Mutating an antibody Fv against a RidA family protein

The target is a member of the RidA protein family. The antibody's site on it combines a loop near the N terminus, a helical face, and a later loop leading into a strand. All structures here are models, and every statement about binding rests on a prediction of the interface, with nothing measured.

Target sequence: MPGQVRSVVNTKSAPEPVQAYSQAVRVSGGSLLFVSGQVAADLNGAVVGVGDAAAQTKRVLANIQAILASQGAAMTDVIEFTTYLVGRESVAGYMAGRSEVFPEMYPDGDFPTNTVLVISGLAREDFLVEISAIAALP

Starting Fv: VH: EVQLVESGGGLVQPGGSLRLSCAASGFTFSSSGIHWVRQAPGKGLEWVAYIFPSSGRTDYADSVKGRFTISADTSKNTAYLQMNSLRAEDTAVYYCSRTDLDFGTPDAMDYWGQGTLVTVSS VL: DIQMTQSPSSLSASVGDRVTITCRASQAAARFVAWYQQKPGKAPKLLIYAASFLQSGVPSRFSGSGSGTDFTLTISSLQPEDFATYYCQSTWKDFTFGQGTKVEIK

Predicted structure:
């Protein structure tokens, strides 16, 4: 029995997305999972990919994916990302890292919403990327 | 002014090697994707390879995989294509082009060089 | 890899004509399709990105549309400088080009 409907919104009355995100995602039924901001840390808390925003992006998305899997969910259940990048220089690395994994995670191009911000720093100096997520579960 | 300048083309025998260079200026090299695209005489465009200098990630078309290697030197703002085991079907004009890896800009090739001719012939 | 099939392979048209070129992807390309114009002896020039966005400096007579597998480039009123070869390209998962469409003067 389907308990959750997640549908991508695309309207010509607003600018079309130029990148891998959706204008909006509509959700009905089920429950919401709020995923705390993930950083590029391994299970021991050590930084993965020091100085490498692409490696950090891939690890952050893998950490989100692992949290979702613990609840029987997949990256396709994410309805919103909020993305924090340390410094303008991290943007290219983020885009490169994301391009490596998003086609596999979103094979149909049904992307979550995403806000991408350039900030001065994260809680620990070696982290360049932090992403939080909201997912919709049945 | 954004510029991409290819060099290193020429005549080479089958089985030989050439190294192409793509010198970039007028943009932040490390925040771009650099591609090689070739065009055989009278034919269409064929994507060959890319490198993302920020991560070192590379990928290749099946037709050149194992024979060609793309690399970059960020200190010189230059990408390279090492072409080994060349075949007659590799004869083409080789263009380099860029994609801008900024969020809100296109994933398309917005700037192209003039091309360099590679001829593989006995 | 995504295969991009352009149609027609060539066409003849007069100045002022509306020209439509189509491109079909072998699998879903979302909206990540680009269109290029190439004149003889010149490098390609980007016209359209992300299926429908006009590149800066490109005349508004050019437009693009489509999503999923079917994409279209339209020239609303063909001008003398528009006689060229046009290529579509997937920028989703890979960077595969279509085979090209030559637009010739009638």
């Amino acid at each position: 029995m389907p308990g959750q409907v997640r549908s991508v919104v695309n309207t010509k009355s607003a600018p079309e997305p130029v990148q891998a995100y959706s204008q909006a995602v509509r959700v009905s039924g089920g429950s919401l999972l709020f995923v705390s901001g993930q950083v590029a840390a391994d299970l021991n808390g050590a930084v993965v990919g020091v100085g490498d925003a692409a490696a950090q992006t891939k690890r952050v998305l893998a950490n989100i994916q692992a949290i979702l899997a613990s609840q029987g969910a997949a990256m396709t259940d994410v309805i919103e990302f909020t993305t924090y990048l340390v410094g303008r220089e991290s943007v290219a690395g983020y885009m490169a890292g994301r391009s490596e994994v998003f086609p596999e995670m979103y094979p149909d191009g049904d992307f979550p919403t995403n806000t991408v911000l350039v900030i001065s720093g994260l809680a620990r100096e070696d982290f360049l990327v932090e992403i939080s997520a909201i997912a919709a579960l049945p | 002014e954004v510029q991409l300048v290819e060099s290193g083309g020429g005549l080479v025998q089958p089985g030989g090697s050439l190294r192409l260079s793509c010198a970039a200026s007028g943009f932040t090299f490390s925040s771009s994707g650099i591609h090689w695209v070739r065009q055989a005489p009278g034919k269409g465009l064929e994507w060959v390879a890319y490198i993302f200098p920020s991560s070192g990630r590379t990928d290749y078309a099946d037709s050149v995989k194992g024979r060609f290697t793309i690399s970059a030197d960020t200190s010189k703002n230059t990408a390279y294509l090492q072409m080994n085991s060349l075949r007659a079907e590799d004869t083409a004009v080789y263009y380099c082009s860029r994609t801008d890896l900024d969020f809100g800009t296109p994933d398309a090739m917005d700037y192209w060089g003039q091309g360099t001719l590679v001829t593989v012939s006995s | 890899d995504i295969q991009m099939t352009q149609s027609p392979s060539s066409l003849s048209a007069s100045v002022g004509d509306r020209v439509t070129i189509t491109c079909r992807a072998s699998q879903a390309a979302a909206r990540f399709v680009a269109w290029y114009q190439q004149k003889p002896g010149k490098a390609p020039k980007l016209l359209i990105y992300a299926a429908s966005f006009l590149q800066s400096g490109v005349p508004s007579r050019f437009s693009g549309s489509g999503s999923g597998t079917d994409f279209t480039l339209t020239i609303s009123s063909l001008q003398p400088e528009d006689f060229a070869t046009y290529y579509c390209q997937s920028t989703w998962k890979d960077f595969t080009f279509g085979q090209g469409t030559k637009v010739e003067i009638k």

Antibody residues are marked HC (heavy chain) or LC (light chain), and unmarked residues belong to the target. Numbering runs sequentially along each chain. Each design is built on and compared with the parent sequence, meaning the best one so far.

The first design combines HC D102T/D107S with LC K93F. HC Asp102 grazes Gln19, Val91 and Met95, HC Asp107 hydrogen-bonds to Gln19, and LC Lys93 rests on Pro103. Computed binding goes down sharply, and the model cannot place the antibody reliably. Serine may be too short to reach Gln19, but the three mutations cannot be judged separately.

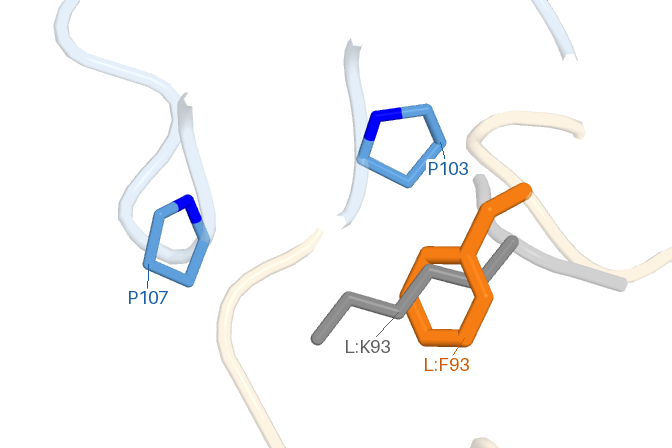
LC K93F near Pro103 and Pro107, overlaid on the parent's pose, with the old side chain gray, the new one orange and target residues blue, as in all close-ups. Each close-up shows one of several predicted models, with close polar atoms joined by dashes; only those that persist from model to model count as bonds in the text.

HC S55Q/R57K/D107S alters the same aspartate and two CDR-H2 residues. HC Ser55 brushes Ala54 and Ala96, while HC Arg57 hydrogen-bonds to Ser99 and lies against Glu100. This design ranks worse, again without a dependable pose. Shortening two hydrogen-bonding side chains at once is a plausible cause.

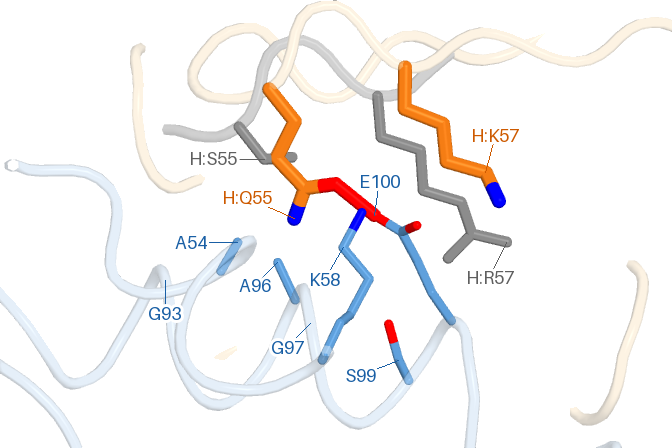
HC S55Q/R57K with target residues including Ala54, Ala96, Ser99 and Glu100.

Next come HC S30T/F103S and LC S52L. HC Ser30 only skims Ala92, HC Phe103 sits among Gln19, Tyr21, Met95, Arg98 and Val116, and LC Ser52 hydrogen-bonds to Glu16. The design comes out far behind in the prediction, with its placement uncertain. Removing so well-surrounded a ring is the likeliest cause, although leucine also gives up the LC hydroxyl.

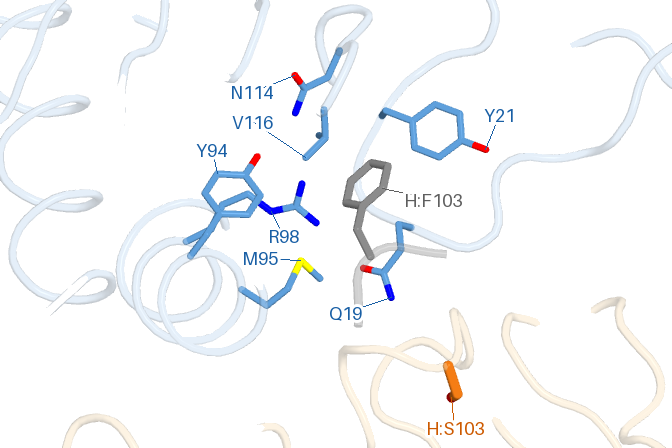
HC F103S, overlaid on the parent's pose, among Gln19, Tyr21, Met95, Arg98 and Val116.

HC S55G removes the serine side chain that brushes Ala54 and Ala96. It ranks better and becomes the parent sequence. The glycine itself only grazes Asp52, but HC Phe52 gains packing on Ala92 and Gly93, and HC Arg57 forms a salt bridge with Asp52. HC Phe103 loses contact with Arg98. Glycine's small size and backbone freedom probably let CDR-H2 settle against the helical face.

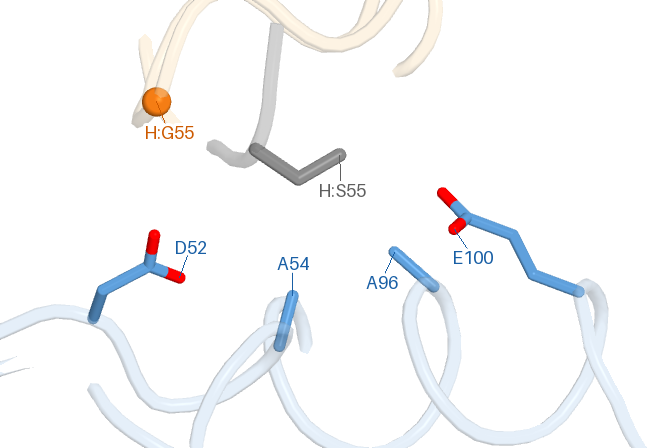
HC S55G with Asp52, Ala54, Ala96 and Glu100.

HC F103L is then paired with LC A28L/F32S. HC Phe103 now contacts Gln19, Tyr21 and Met95, LC Ala28 is just within reach of Pro107, and LC Phe32 lies against Gln19, Ala20 and Phe111. The result ranks much worse and yields no trustworthy pose. Both rings beside Gln19 are gone, which probably matters, though no single mutation can be blamed.

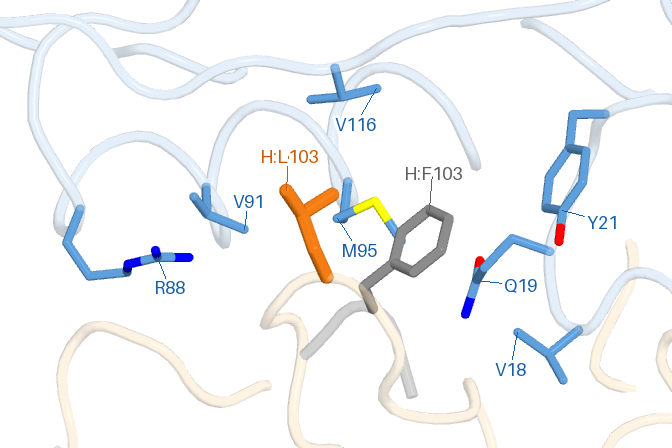
HC F103L with target residues including Gln19, Tyr21, Met95 and Val116.

HC G104L adds a side chain where glycine has only marginal contact with Val18. Computed binding is essentially unchanged, and the parent sequence stays. The leucine also just grazes Val18, so there appears to be room here that it puts to little use.

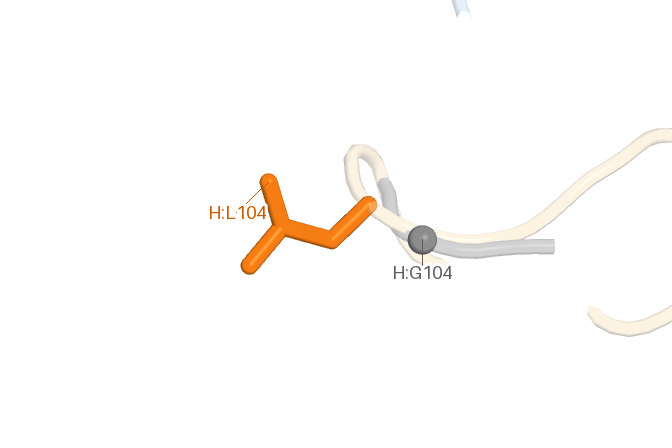
HC G104L, with no target residue close enough to be drawn.

LC F32Y puts a hydroxyl on the ring that meets Gln19, Ala20 and Phe111. Computed binding falls steeply, and no reliable pose emerges. For so small a change, this suggests a snug spot where the hydroxyl either clashes or is buried without a partner.

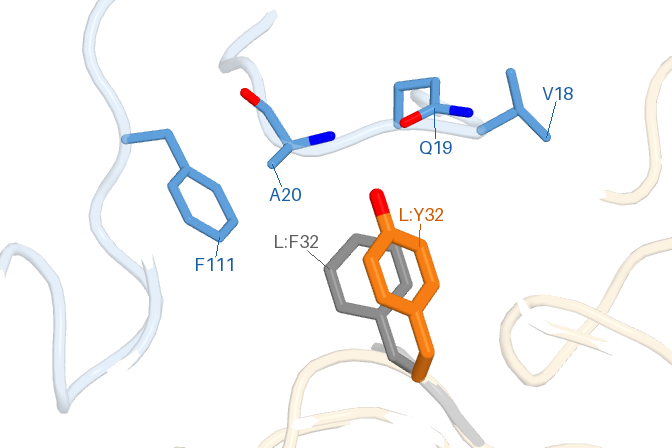
LC F32Y, overlaid on the parent's pose, beside Val18, Gln19, Ala20 and Phe111.

HC P106D replaces a CDR-H3 proline that has only glancing contact with Gln19. The design lands far behind in the prediction, with no settled placement. That contact hardly explains the loss. Proline may hold the loop in shape, or a new negative charge next to HC Asp107 may be unfavorable.

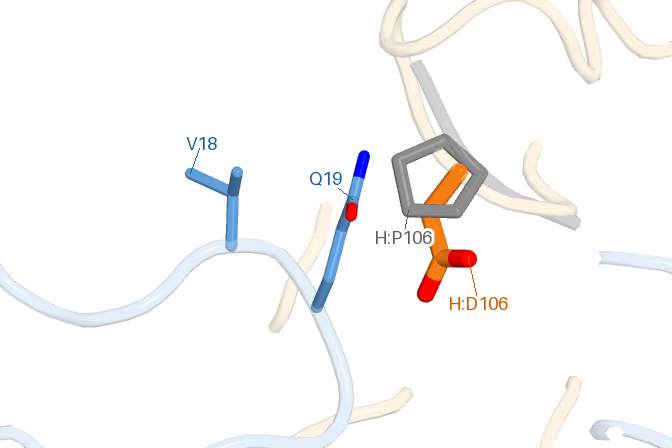
HC P106D near Val18 and Gln19.

The next design is HC S54P/F103Y with LC A50V. HC Ser54 has no consistent target contact, HC Phe103 touches Gln19, Tyr21 and Met95, and LC Ala50 scarcely reaches Val18. Computed binding goes up, and all three mutations enter the parent sequence. LC Val50 now packs on Val18, and HC Tyr103 lies against Gln19 and hydrogen-bonds to it through its own backbone. HC Pro54 still makes no steady contact. A closer fit to the N-terminal loop may explain the gain, but the credit cannot be divided.

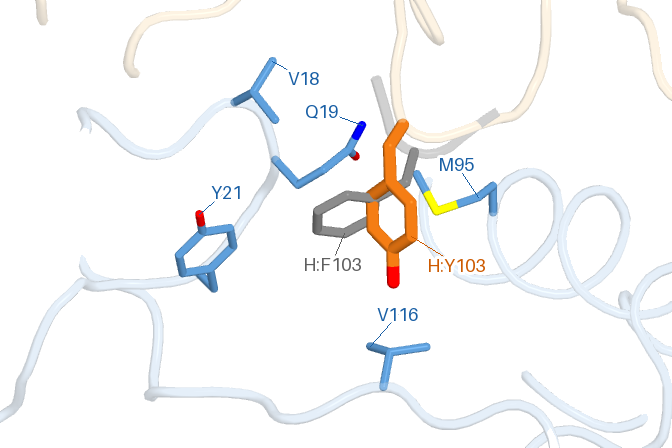
HC F103Y with Val18, Gln19, Tyr21, Met95 and Val116.

HC Y103L takes away that tyrosine, with its packing and backbone hydrogen bond at Gln19. It ranks far worse. The leucine touches Val91, Tyr94, Met95 and Val116 but loses Gln19. Hydrophobic contact alone therefore seems insufficient, and a ring may be needed to keep CDR-H3 seated against the target's loop.

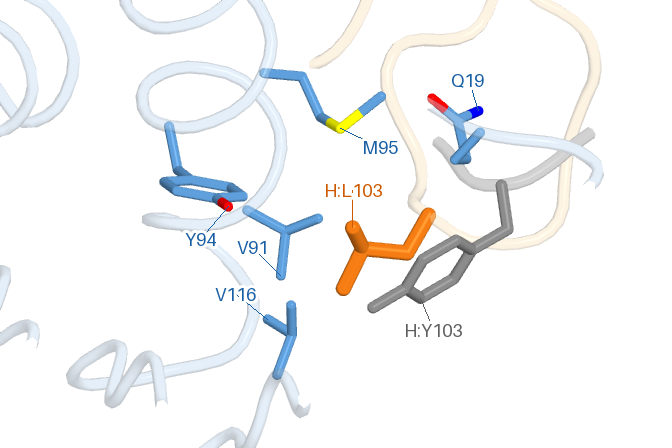
HC Y103L among Gln19, Val91, Tyr94, Met95 and Val116.

HC G104F returns to the glycine at the edge of Val18. This design comes out ahead in the prediction and is carried forward. The phenylalanine packs on Val18, and neighboring HC Tyr103 gains contact with Tyr21. A broad, flat ring apparently reaches a surface that leucine only grazed, although leucine was tried in an earlier parent sequence.

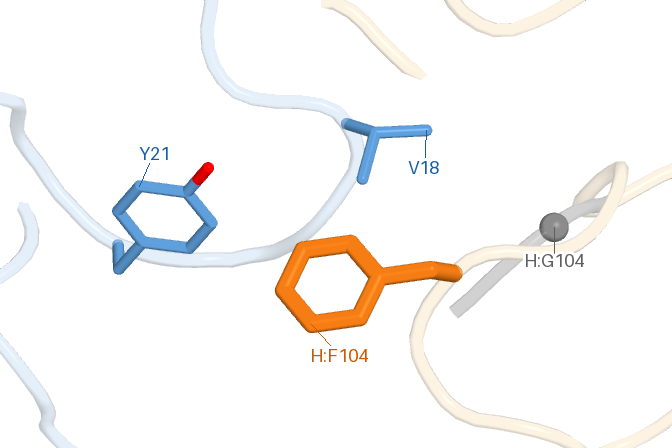
HC G104F beside Val18 and Tyr21, with the old binder laid onto the new pose.

HC L101V shortens the leucine that rests on Ala92. Computed binding drops a long way. The valine keeps Ala92 and even adds Met95, so the contacts do not account for the result. Branching close to the backbone may distort CDR-H3.

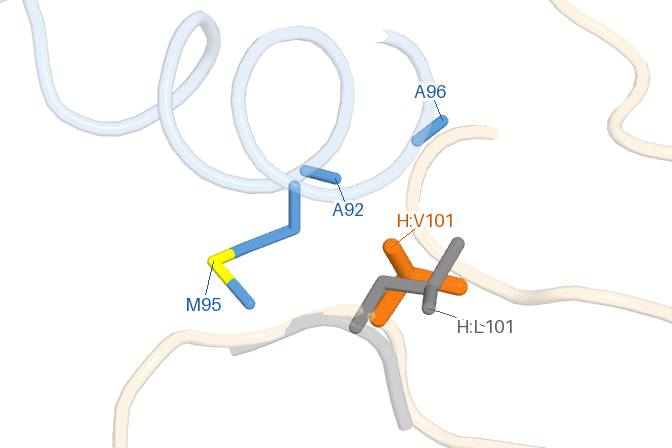
HC L101V with Ala92, Met95 and Ala96.

LC A30T enlarges an alanine that in the current parent sequence lies against Phe111. The two rank about level, and alanine is kept. Threonine contacts Gly109 instead, which looks like an even trade of one small contact for another.

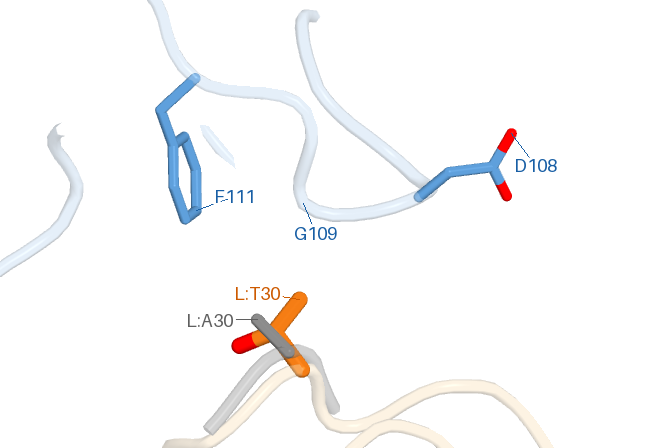
LC A30T near Asp108, Gly109 and Phe111.

LC R31G removes an arginine that now lies along Glu16, forms a salt bridge with it and hydrogen-bonds to the backbone of Pro17. The design ranks much worse, and its pose is uncertain. Glycine can replace none of these side-chain interactions and may also loosen CDR-L1.

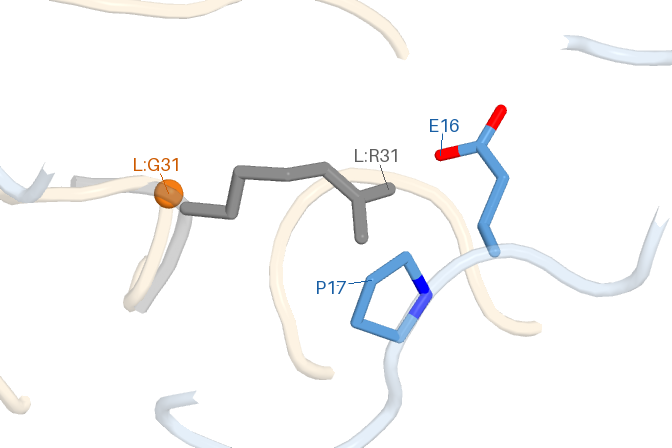
LC R31G, overlaid on the parent's pose, beside Glu16 and Pro17.

HC R57K is now made alone. The arginine at this stage packs on Ala54 and forms a salt bridge with Glu100, close to the like charge of Lys58. Computed binding goes down. Lysine still touches Glu100 but loses both the salt bridge and Ala54. Charge alone seems not to suffice without arginine's reach and broad guanidinium group.

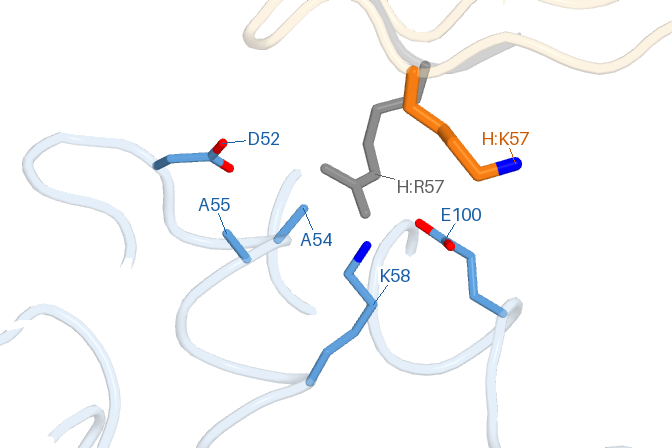
HC R57K with Asp52, Ala54, Ala55, Lys58 and Glu100.

LC K93R makes the opposite swap at the lysine resting on Pro103. The prediction is about the same, so lysine stays. Arginine only brushes Pro103 and Pro107, while LC Trp92 picks up Ala20. With no salt bridge at stake, either long side chain seems adequate.

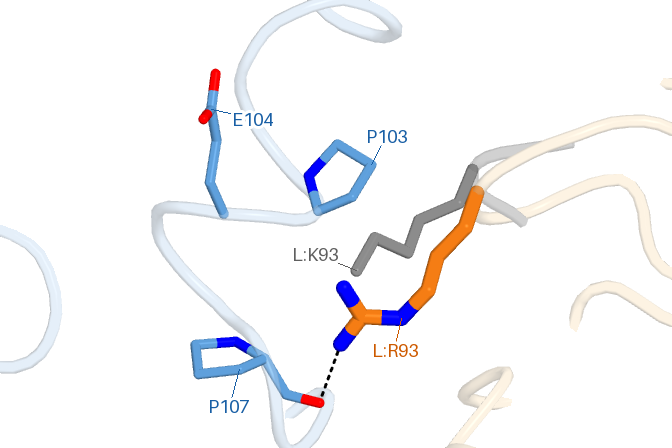
LC K93R near Pro103, Glu104 and Pro107.

HC F52V shrinks the ring that covers Ala92, Gly93 and Ala96. It finishes far behind in the prediction. Valine retains only Ala96, and HC Phe104 loses Val18, although HC Tyr103 gains a hydrogen bond to Arg98. These small target residues probably form a flat patch that a ring can span and valine cannot.

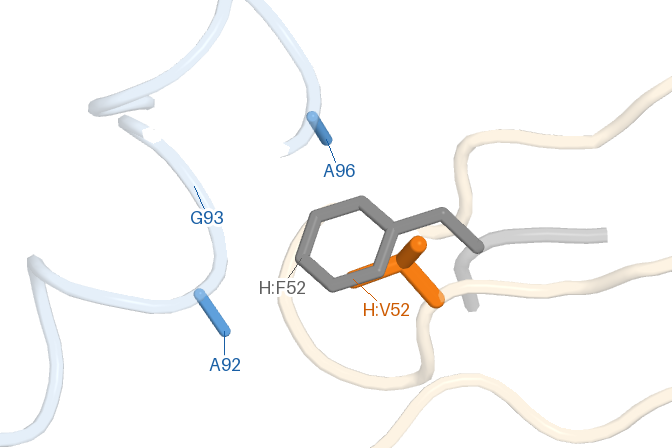
HC F52V against Ala92, Gly93 and Ala96.

The best design overall carries HC S54P/S55G/F103Y/G104F and LC A50V. It ranks far better than the starting Fv, and its interface is predicted with confidence.

Final Fv: VH: EVQLVESGGGLVQPGGSLRLSCAASGFTFSSSGIHWVRQAPGKGLEWVAYIFPPGGRTDYADSVKGRFTISADTSKNTAYLQMNSLRAEDTAVYYCSRTDLDYFTPDAMDYWGQGTLVTVSS VL: DIQMTQSPSSLSASVGDRVTITCRASQAAARFVAWYQQKPGKAPKLLIYVASFLQSGVPSRFSGSGSGTDFTLTISSLQPEDFATYYCQSTWKDFTFGQGTKVEIK

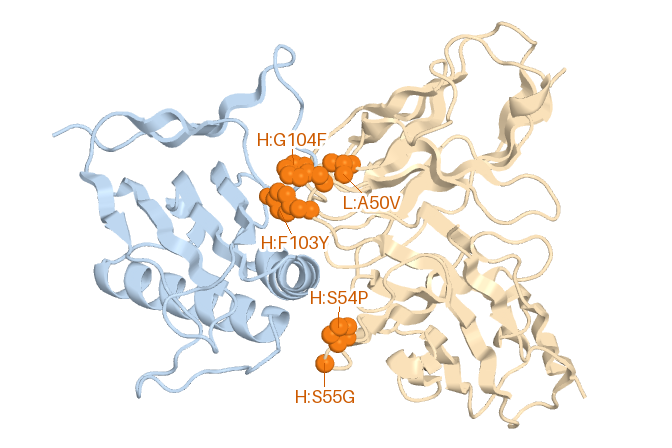
The final complex, with the target pale blue, the binder pale orange and side chains that differ from the start as orange spheres.

The predictions favor a binder that surrounds the loop from Glu16 to Tyr21 with rings and nonpolar side chains. HC 103 should be aromatic, with the final tyrosine reaching from Gln19 and Tyr21 to Tyr94, Met95 and Val116. LC Phe32 suits the spot between Gln19, Ala20 and Phe111. Val18 is covered by HC Phe104, LC Val50 and LC Phe53, and LC Trp92 lies on Phe102, Pro103 and Phe111, though the last two antibody positions were never varied.

On the helical face, the models prefer a ring at HC 52 over Ala92, Gly93 and Ala96, leucine at HC 101, and glycine at HC 55. Arginines at LC 31 and HC 57 pair with Glu16 and Glu100. LC 30 and LC 93 accept the modest changes tried.

The predictions argue against trading the rings at HC 52 or HC 103 for aliphatic side chains, adding a hydroxyl at LC 32, or shortening either arginine. They also favor leaving HC Leu101 and HC Pro106 alone, since both appear to matter more than their limited contacts suggest.